# A nanobody against a bacterial MmcQ-like protein

The surface that the nanobody covered on this bacterial MmcQ-like protein was made of loops and neighbouring strands, mixing aromatic rings and methionines with acidic and basic side chains. All structures and outcomes here were computed, and no statement about binding was checked by experiment.

Target sequence: MTKRQLINYCLEHYDCILDYPFDEVTAVMKLTANQKMFALIAERNESVYINLKCNPDEALILRDQFGCITEGYHMNKKHWNTVIQDGDVPFELVQTMMDNSYDLVKPKMKK

Starting nanobody (VHH): QVQLVESGGGLVQAGGSLRLSCAASGIIDSILAMGWYRQAPGKERELVAGIIYLGDYTYYADSVKGRFTISRDNAKNTVYLQMNSLKPEDTAVYYCAALVADEDIKQYWGQGTQVTVSS

Backbone model:
Amino acid sequence: MTKRQLINYCLEHYDCILDYPFDEVTAVMKLTANQKMFALIAERNESVYINLKCNPDEALILRDQFGCITEGYHMNKKHWNTVIQDGDVPFELVQTMMDNSYDLVKPKMKK
Amino acid sequence: QVQLVESGGGLVQAGGSLRLSCAASGIIDSILAMGWYRQAPGKERELVAGIIYLGDYTYYADSVKGRFTISRDNAKNTVYLQMNSLKPEDTAVYYCAALVADEDIKQYWGQGTQVTVSS
């Protein structure tokens, strides 16, 4: 997927806003409810990257299974994965990872 | 937690120069980006310059292009804003900002440093 396609997918499927806090090209997807970021989308050397929050145990499994999924660069490596969109990662997996990131970041309901 | 400490503001004549510094401490391995915002009285805070650590990518607002230069010292997690050819319109409080991706991704702010450019 392109950067624009990833941004549009997030805006259509999640209650979030788009922000560019430090340049005109590094997109941050923030939840409207709490202003927390669940996705950072960037393009480097014609490659599109999406950074997503992940459960630490699941993050290790995904990195072992897919070469295009790595530790978050300049991010807490337990909680954040980087997904290279020029890899062979199935789009359905990327959708699942975006869903999981959103769920991990959204406000938690307590009894 | 990340702490941002700014320095280098002050009073300067139009056409002069200042160099702002912002030193980051704390969880510095999780800093994605740093930059400078400014806010003049009665105006909204605006992004002036930014640096994305992934790819060493820099950004400048149109109003400061060619006059301001952002740079970083990788060894110290410090960013600098070299401000040349200063104009009275540059008068503002300048804030350092950092985007930090620890368990959550948060934007952190420094305390601000006043820059005043006199005619």
């Amino acid at each position: 997927m392109t950067k624009r396609q990833l941004i549009n997918y997030c805006l259509e499927h999640y209650d979030c806003i788009l922000d560019y806090p430090f340049d005109e090209v590094t997109a941050v997807m923030k939840l409207t409810a709490n202003q927390k970021m669940f996705a950072l989308i960037a393009e480097r050397n014609e490659s599109v990257y999406i950074n997503l929050k992940c459960n630490p145990d699941e993050a290790l499994i995904l990195r072992d299974q897919f070469g295009c999924i790595t530790e978050g660069y300049h991010m807490n490596k337990k909680h954040w994965n980087t997904v290279i969109q020029d890899g062979d990662v199935p789009f359905e997996l990327v959708q699942t990872m975006m869903d999981n990131s959103y769920d991990l970041v959204k406000p938690k309901m307590k009894k | 937690q990340v702490q941002l400490v700014e320095s280098g503001g002050g009073l300067v004549q139009a056409g002069g120069s200042l160099r702002l510094s912002c030193a980051a401490s704390g969880i510095i391995d999780s800093i994605l980006a740093m930059g400078w915002y400014r806010q003049a009285p009665g105006k909204e805070r605006e992004l002036v310059a930014g640096i994305i650590y992934l790819g060493d990518y820099t950004y400048y607002a149109d109003s400061v292009k060619g006059r301001f230069t952002i740079s970083r010292d990788n060894a110290k997690n410090t960013v600098y804003l070299q401000m040349n050819s200063l104009k009275p319109e540059d008068t503002a409080v300048y804030y350092c900002a950092a985007l930090v991706a620890d368990e959550d991704i948060k934007q952190y702010w420094g305390q601000g440093t006043q820059v005043t450019v006199s005619s």

Residues were numbered sequentially along each chain, without an antibody numbering scheme. Each mutant was made from, and compared with, the best design so far, called the template.

## CDR3 and CDR1 around target His74 and Met75

With leucine in place of binder Ile105, the mutant outperformed the starting design in silico by a wide margin. Isoleucine had rested against target Met37, Met75 and Trp80. Leucine gave up Met75, kept the others and formed a backbone-to-backbone hydrogen bond with Met37. Moving the branch away from the main chain may have let CDR3 settle better into this hydrophobic patch. The mutant became the template.

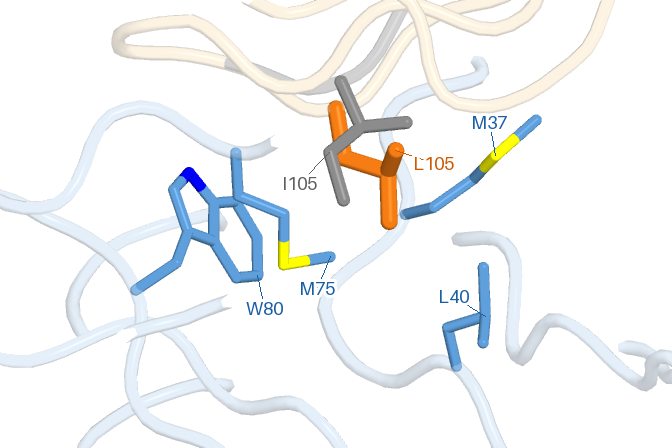
Leucine in place of Ile105 near target Met37, Leu40, Met75 and Trp80, with the old side chain gray, the new one orange and the target's residues blue. Each close-up shows one of several predicted models, with close polar atoms joined by dashes; the description keeps to bonds found in a majority of the models.

Isoleucine in place of CDR1 Ser30 was predicted to bind much more weakly. Both residues touched target Met75, but serine's hydrogen bond to the backbone of target Asn76 disappeared, as did the bond from binder Asp102 to Asn76. Isoleucine apparently offered Asn76 nothing in return.

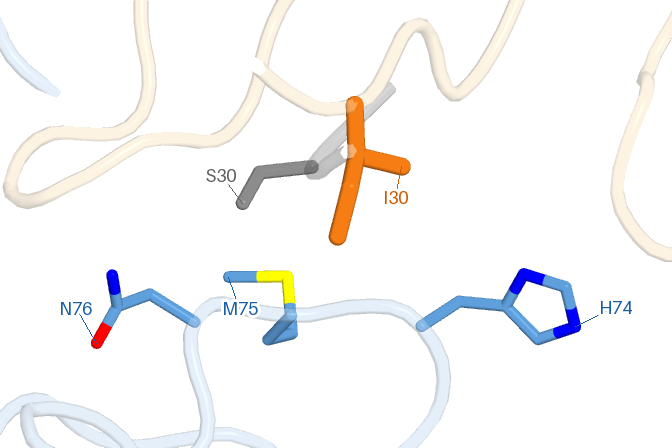
Isoleucine in place of Ser30, with target His74, Met75 and Asn76.

Serine in place of binder Asp29 left predicted binding about the same, and the template was kept. Either residue only grazed target His74, so the charge probably mattered little.

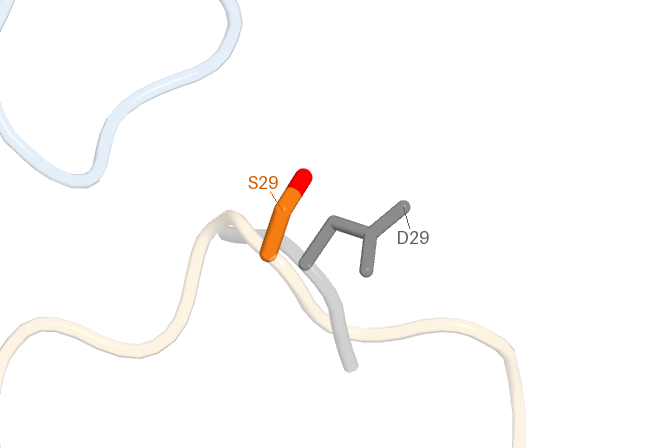
Serine in place of Asp29, with no target residue near enough to be drawn.

## Target Phe22 and the surrounding CDR contacts

The mutant with phenylalanine in place of CDR3 Leu99 underperformed badly in silico. Leucine had nestled against target Phe22 and Met37, whereas the mutant could not be placed reliably on the target. A rigid aromatic ring was probably too bulky for that space.

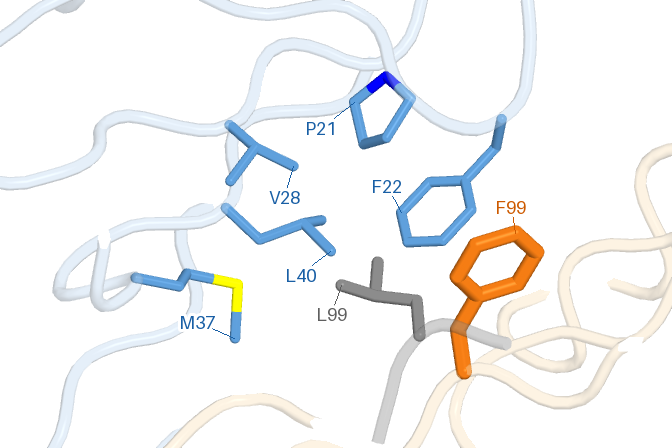
Phenylalanine in place of Leu99, with target Pro21, Phe22, Val28, Met37 and Leu40.

Glutamine in place of CDR2 Gly50 also brought a large drop in predicted binding. Glycine had lain just within reach of target Phe22, and no dependable binding mode emerged with glutamine. Its lack of a side chain may have left room for the target's ring.

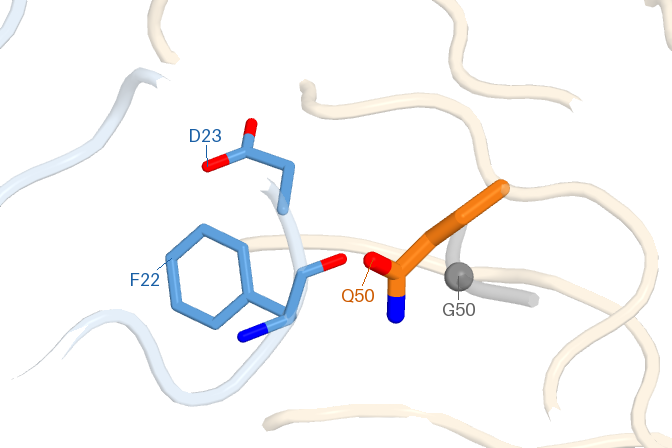
Glutamine in place of Gly50, with target Phe22 and Asp23.

Proline in place of binder Leu54, together with glutamate in place of Ala101, was predicted to bind far more weakly. Leucine had lain against target Tyr49 and Tyr73, while proline only brushed Arg44 and His74. Glutamate touched and hydrogen-bonded to target Trp80, but lacked alanine's contact with Met75 and its backbone bond with Asn76. Binder Ser30 and Tyr57 also lost contacts, and either change could have been responsible.

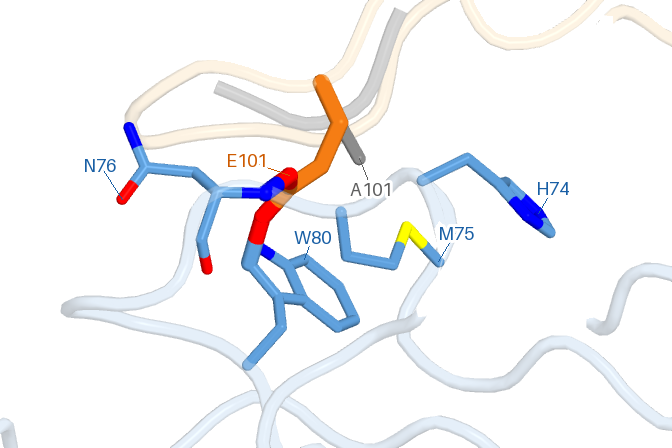
Glutamate in place of Ala101, with target His74, Met75, Asn76 and Trp80.

A mutant carrying glutamate in place of binder Asp29 and tyrosine in place of Ala98 underperformed in silico. Position 29 lost its faint contact with target His74, and tyrosine barely reached Phe22, like alanine before it. These marginal contacts did not explain the decline.

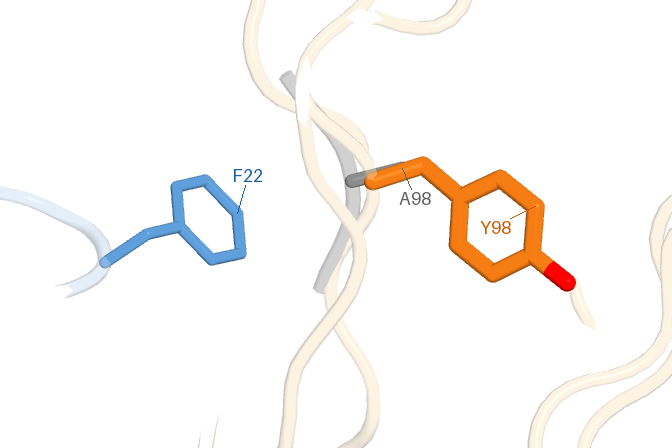
Tyrosine in place of Ala98, with target Phe22.

Leucine in place of CDR3 Gln107 weakened predicted binding. Glutamine had leaned on target Phe22, and leucine reached Pro21 and Met37 as well. The extra hydrophobic contact brought no benefit, so a polar side chain may have suited this spot better.

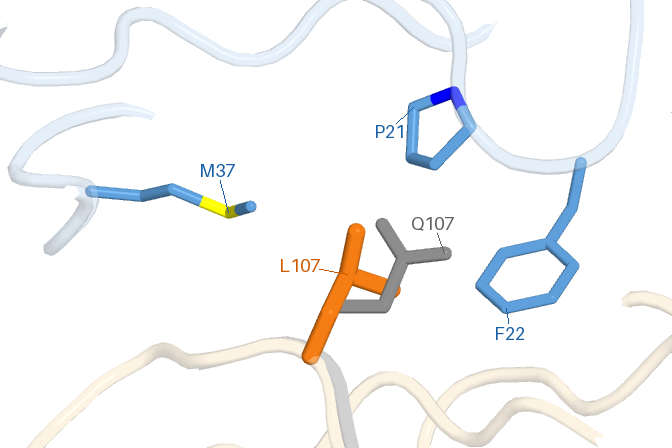
Leucine in place of Gln107, with target Pro21, Phe22 and Met37.

With leucine in place of both binder Ile31 and Ile52, the mutant roughly matched the template in silico and was not adopted. Position 31 still skimmed target His74, while position 52 kept Asp23 but let go of Phe22. Binder Tyr57 lost a hydrogen bond to Asp23, and Leu54 traded target Tyr49 for His74, all with little net effect.

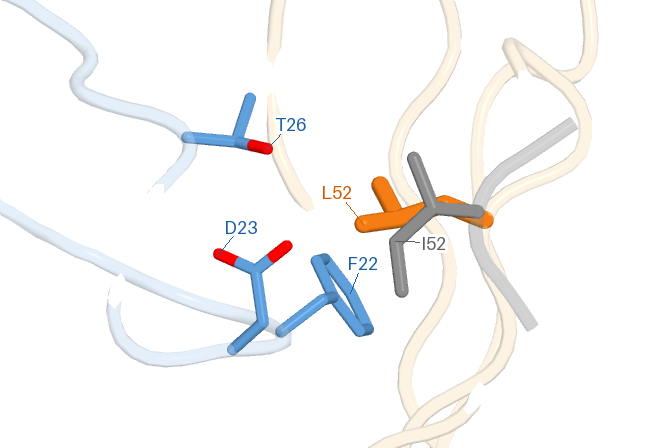
Leucine in place of Ile52, with target Phe22, Asp23 and Thr26.

Predicted binding fell sharply with leucine in place of binder Tyr59 and glutamine in place of Glu103. Tyrosine had covered target Asp23 and Glu24 and hydrogen-bonded to the latter. Glutamate had rested on target His79 and made a backbone hydrogen bond to Lys53. The mutant's pose was uncertain, and losing either the hydroxyl or a negative charge near lysine could have contributed.

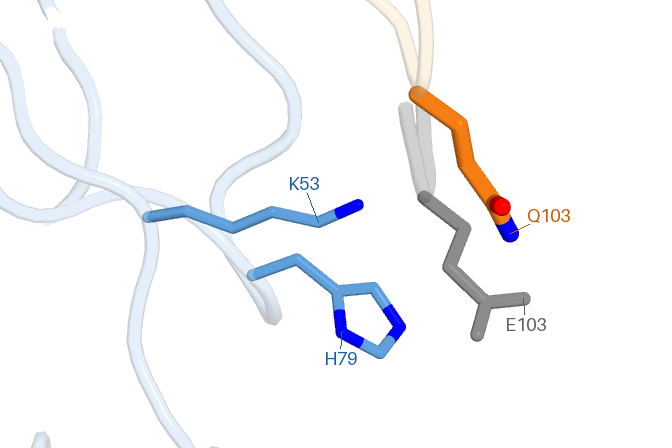
Glutamine in place of Glu103, with target Lys53 and His79.

## CDR1 and its neighbours, from target His74 to Phe22

Histidine in place of binder Leu32, combined with tryptophan in place of Leu99, underperformed heavily in silico. Leu32 had sat against target His74 and Met75, and Leu99 against Phe22 and Met37, but the mutant gave no trustworthy complex. Crowding at position 99 would fit the phenylalanine result, although histidine's share remained unknown.

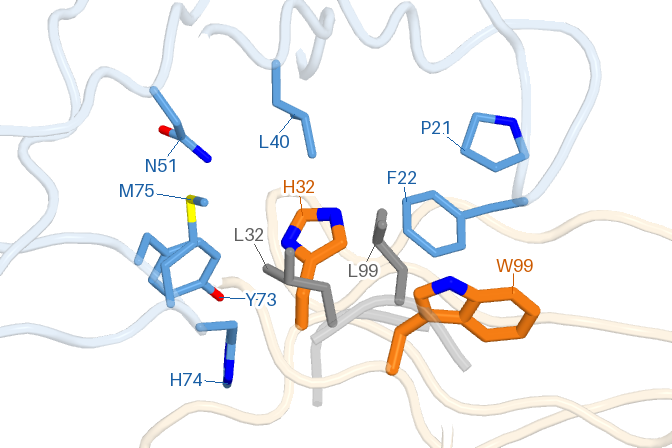
Histidine in place of Leu32 and tryptophan in place of Leu99, with target Pro21, Phe22, Leu40, His74 and Met75 among the residues drawn.

Valine in place of both binder Ile31 and Met34 was predicted to bind more weakly. Their light contacts, with target His74 and Phe22 respectively, persisted. The interface gave no clear reason, though smaller side chains might have supported CDR1 less well.

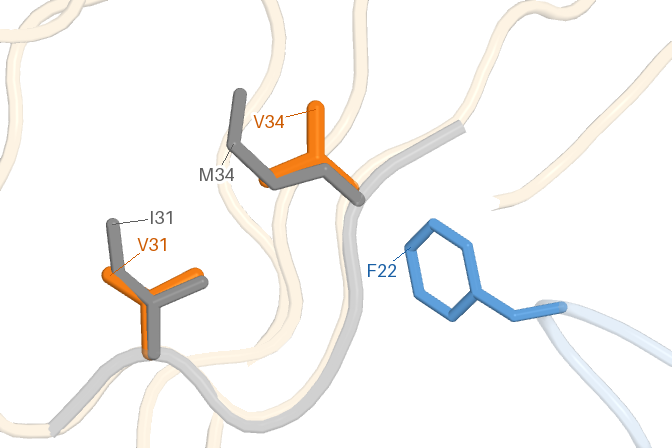
Valine in place of Ile31 and Met34, with target Phe22.

The mutant with serine in place of binder Gly35 and histidine in place of Lys106 underperformed by a long way in silico. Glycine had been at the edge of contact with target Phe22, and lysine had lain along target Lys36. No convincing pose remained, and the two effects could not be separated.

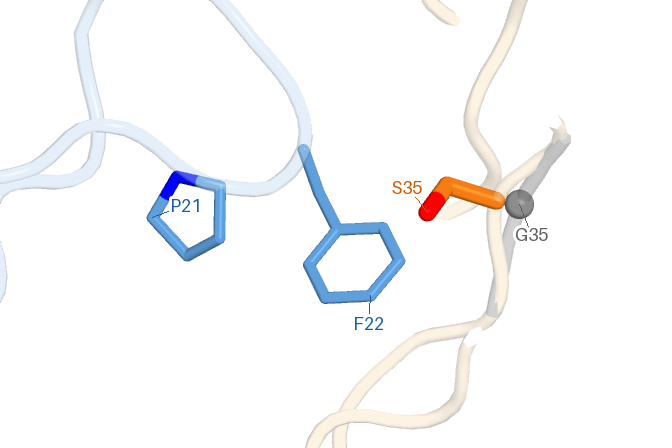
Serine in place of Gly35, laid onto the earlier design's pose, with target Pro21 and Phe22.

Arginine in place of binder Gly35, as the only change, was predicted to bind much more weakly. It too left the binding mode unresolved. A long, charged side chain probably had no room where glycine had just met target Phe22.

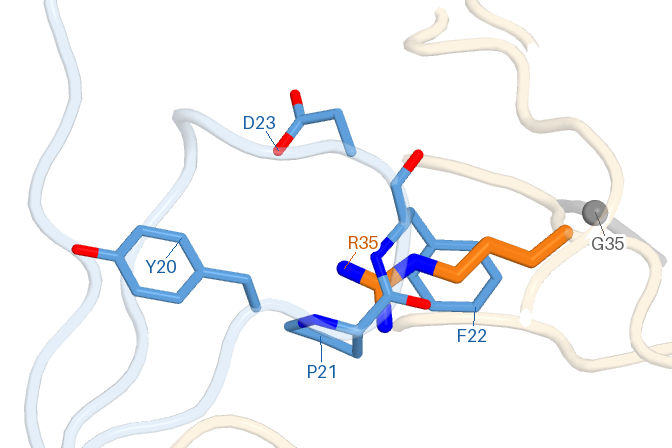
Arginine in place of Gly35, laid onto the earlier design's pose, with target Tyr20, Pro21, Phe22 and Asp23.

Lysine in place of binder Gly35, paired with asparagine in place of Gly55, lowered predicted binding steeply. The glycines had only lightly touched target Phe22 and Arg44, respectively, yet the mutant could not be positioned with confidence. Every mutant at position 35 had behaved this way, suggesting a need for empty space there and leaving asparagine's effect open.

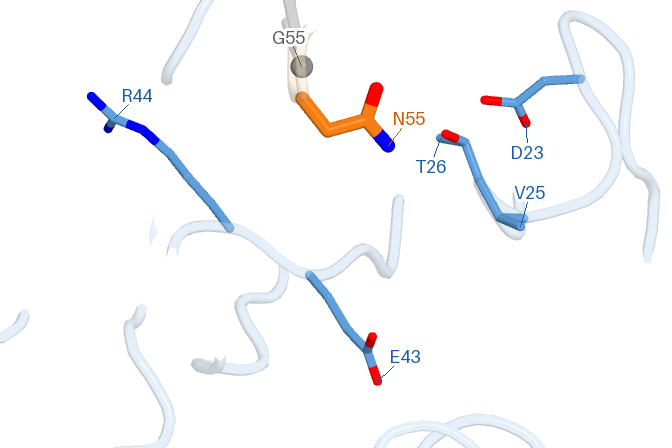
Asparagine in place of Gly55, with target Asp23, Val25, Thr26, Glu43 and Arg44.

## The CDR1 and CDR2 edges of the interface

With tyrosine in place of binder Ser30 and alanine in place of Gly55, the mutant outperformed the template in silico. Tyrosine lacked serine's hydrogen bond but lay against both target Met75 and Asn76, the latter a contact that isoleucine had not made. Alanine lost glycine's slight contact with Arg44. Elsewhere, binder Leu105 regained Met75, Leu54 moved from Tyr49 to His74, and Tyr57 lost its bond to Asp23. The broad ring was a plausible source of the gain, but neither change was tested alone. Both entered the template.

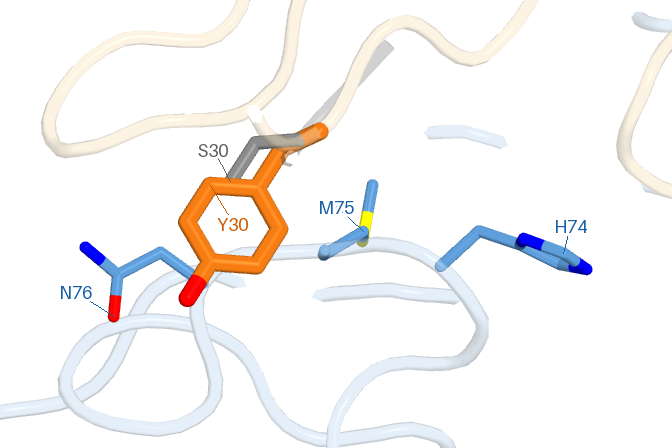
Tyrosine in place of Ser30, with target His74, Met75 and Asn76.

Valine in place of binder Leu54, along with arginine in place of Tyr57, was predicted to bind more tightly still. Leucine had touched target Leu40, Tyr73 and His74, and valine kept only Leu40. Where tyrosine had simply rested on target Asp23, arginine formed a salt bridge with it and lay against Val25. Binder Leu32 shifted from His74 to Leu40, while Ile52 gained Thr26 and Tyr53 gained His74. Leu105 lost Met75 and its backbone bond with Met37. A positive charge beside the acidic loop may have helped, though the changes were only tested together. Both were kept.

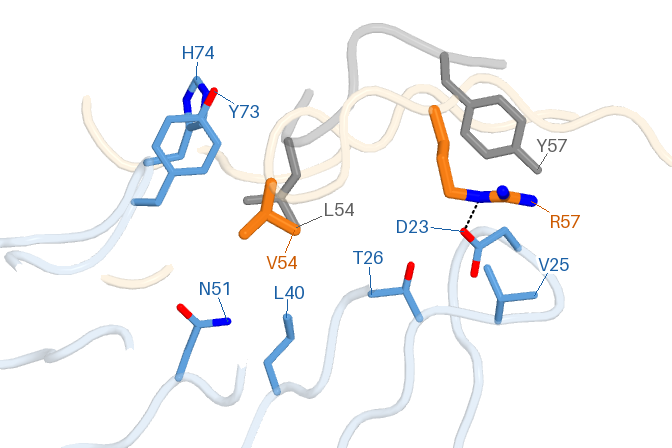
Valine in place of Leu54 and arginine in place of Tyr57, with target Asp23, Val25, Thr26, Leu40, Tyr73 and His74 among the residues drawn.

## What the target wanted from a binder

The best design carried Tyr30, Val54, Ala55, Arg57 and Leu105. It far outperformed the starting nanobody in silico, and its interface was predicted with confidence.

Best design: QVQLVESGGGLVQAGGSLRLSCAASGIIDYILAMGWYRQAPGKERELVAGIIYVADRTYYADSVKGRFTISRDNAKNTVYLQMNSLKPEDTAVYYCAALVADEDLKQYWGQGTQVTVSS

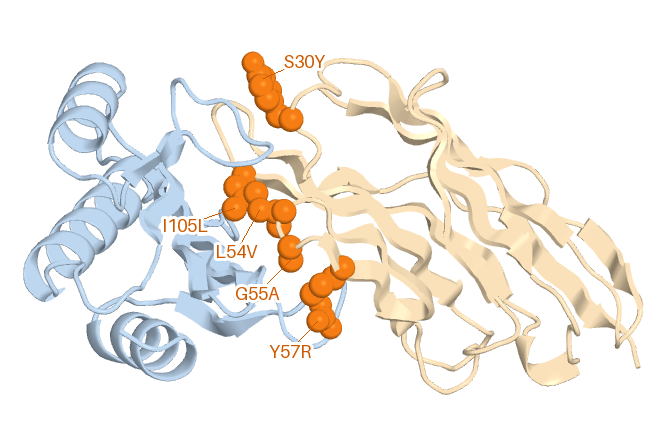
The whole final complex, with the target pale blue, the binder pale orange and the side chains that differ from the start as orange spheres.

The predictions favored a close fit around target Phe22, made by binder Ala33, Leu47, Ile52, Ala97, Leu99 and Gln107, with glycine left at positions 35 and 50. Against target Met37 and Trp80 they favored leucine over isoleucine at position 105, the only gain traced to a single change.

Around target Met75 and Asn76, the preferred design used Tyr30, Leu32 and a small Ala101, whose backbone bonded to Asn76, with Asp102 also bonding to that residue. Its charges complemented the target's: Asp104 paired with Lys36 and Lys53, and Arg57 with Asp23, while Tyr59 hydrogen-bonded to Glu24. Most of these positions were never varied alone, so their requirements were less certain.

The predictions argued against aromatic rings at binder position 99, added side chains at 35 or 50, isoleucine at 30 and leucine at 107. Added hydrophobic contact was not enough by itself: the favored side chains appeared to fit the available space while preserving contact with target Asn76 and the charged residues.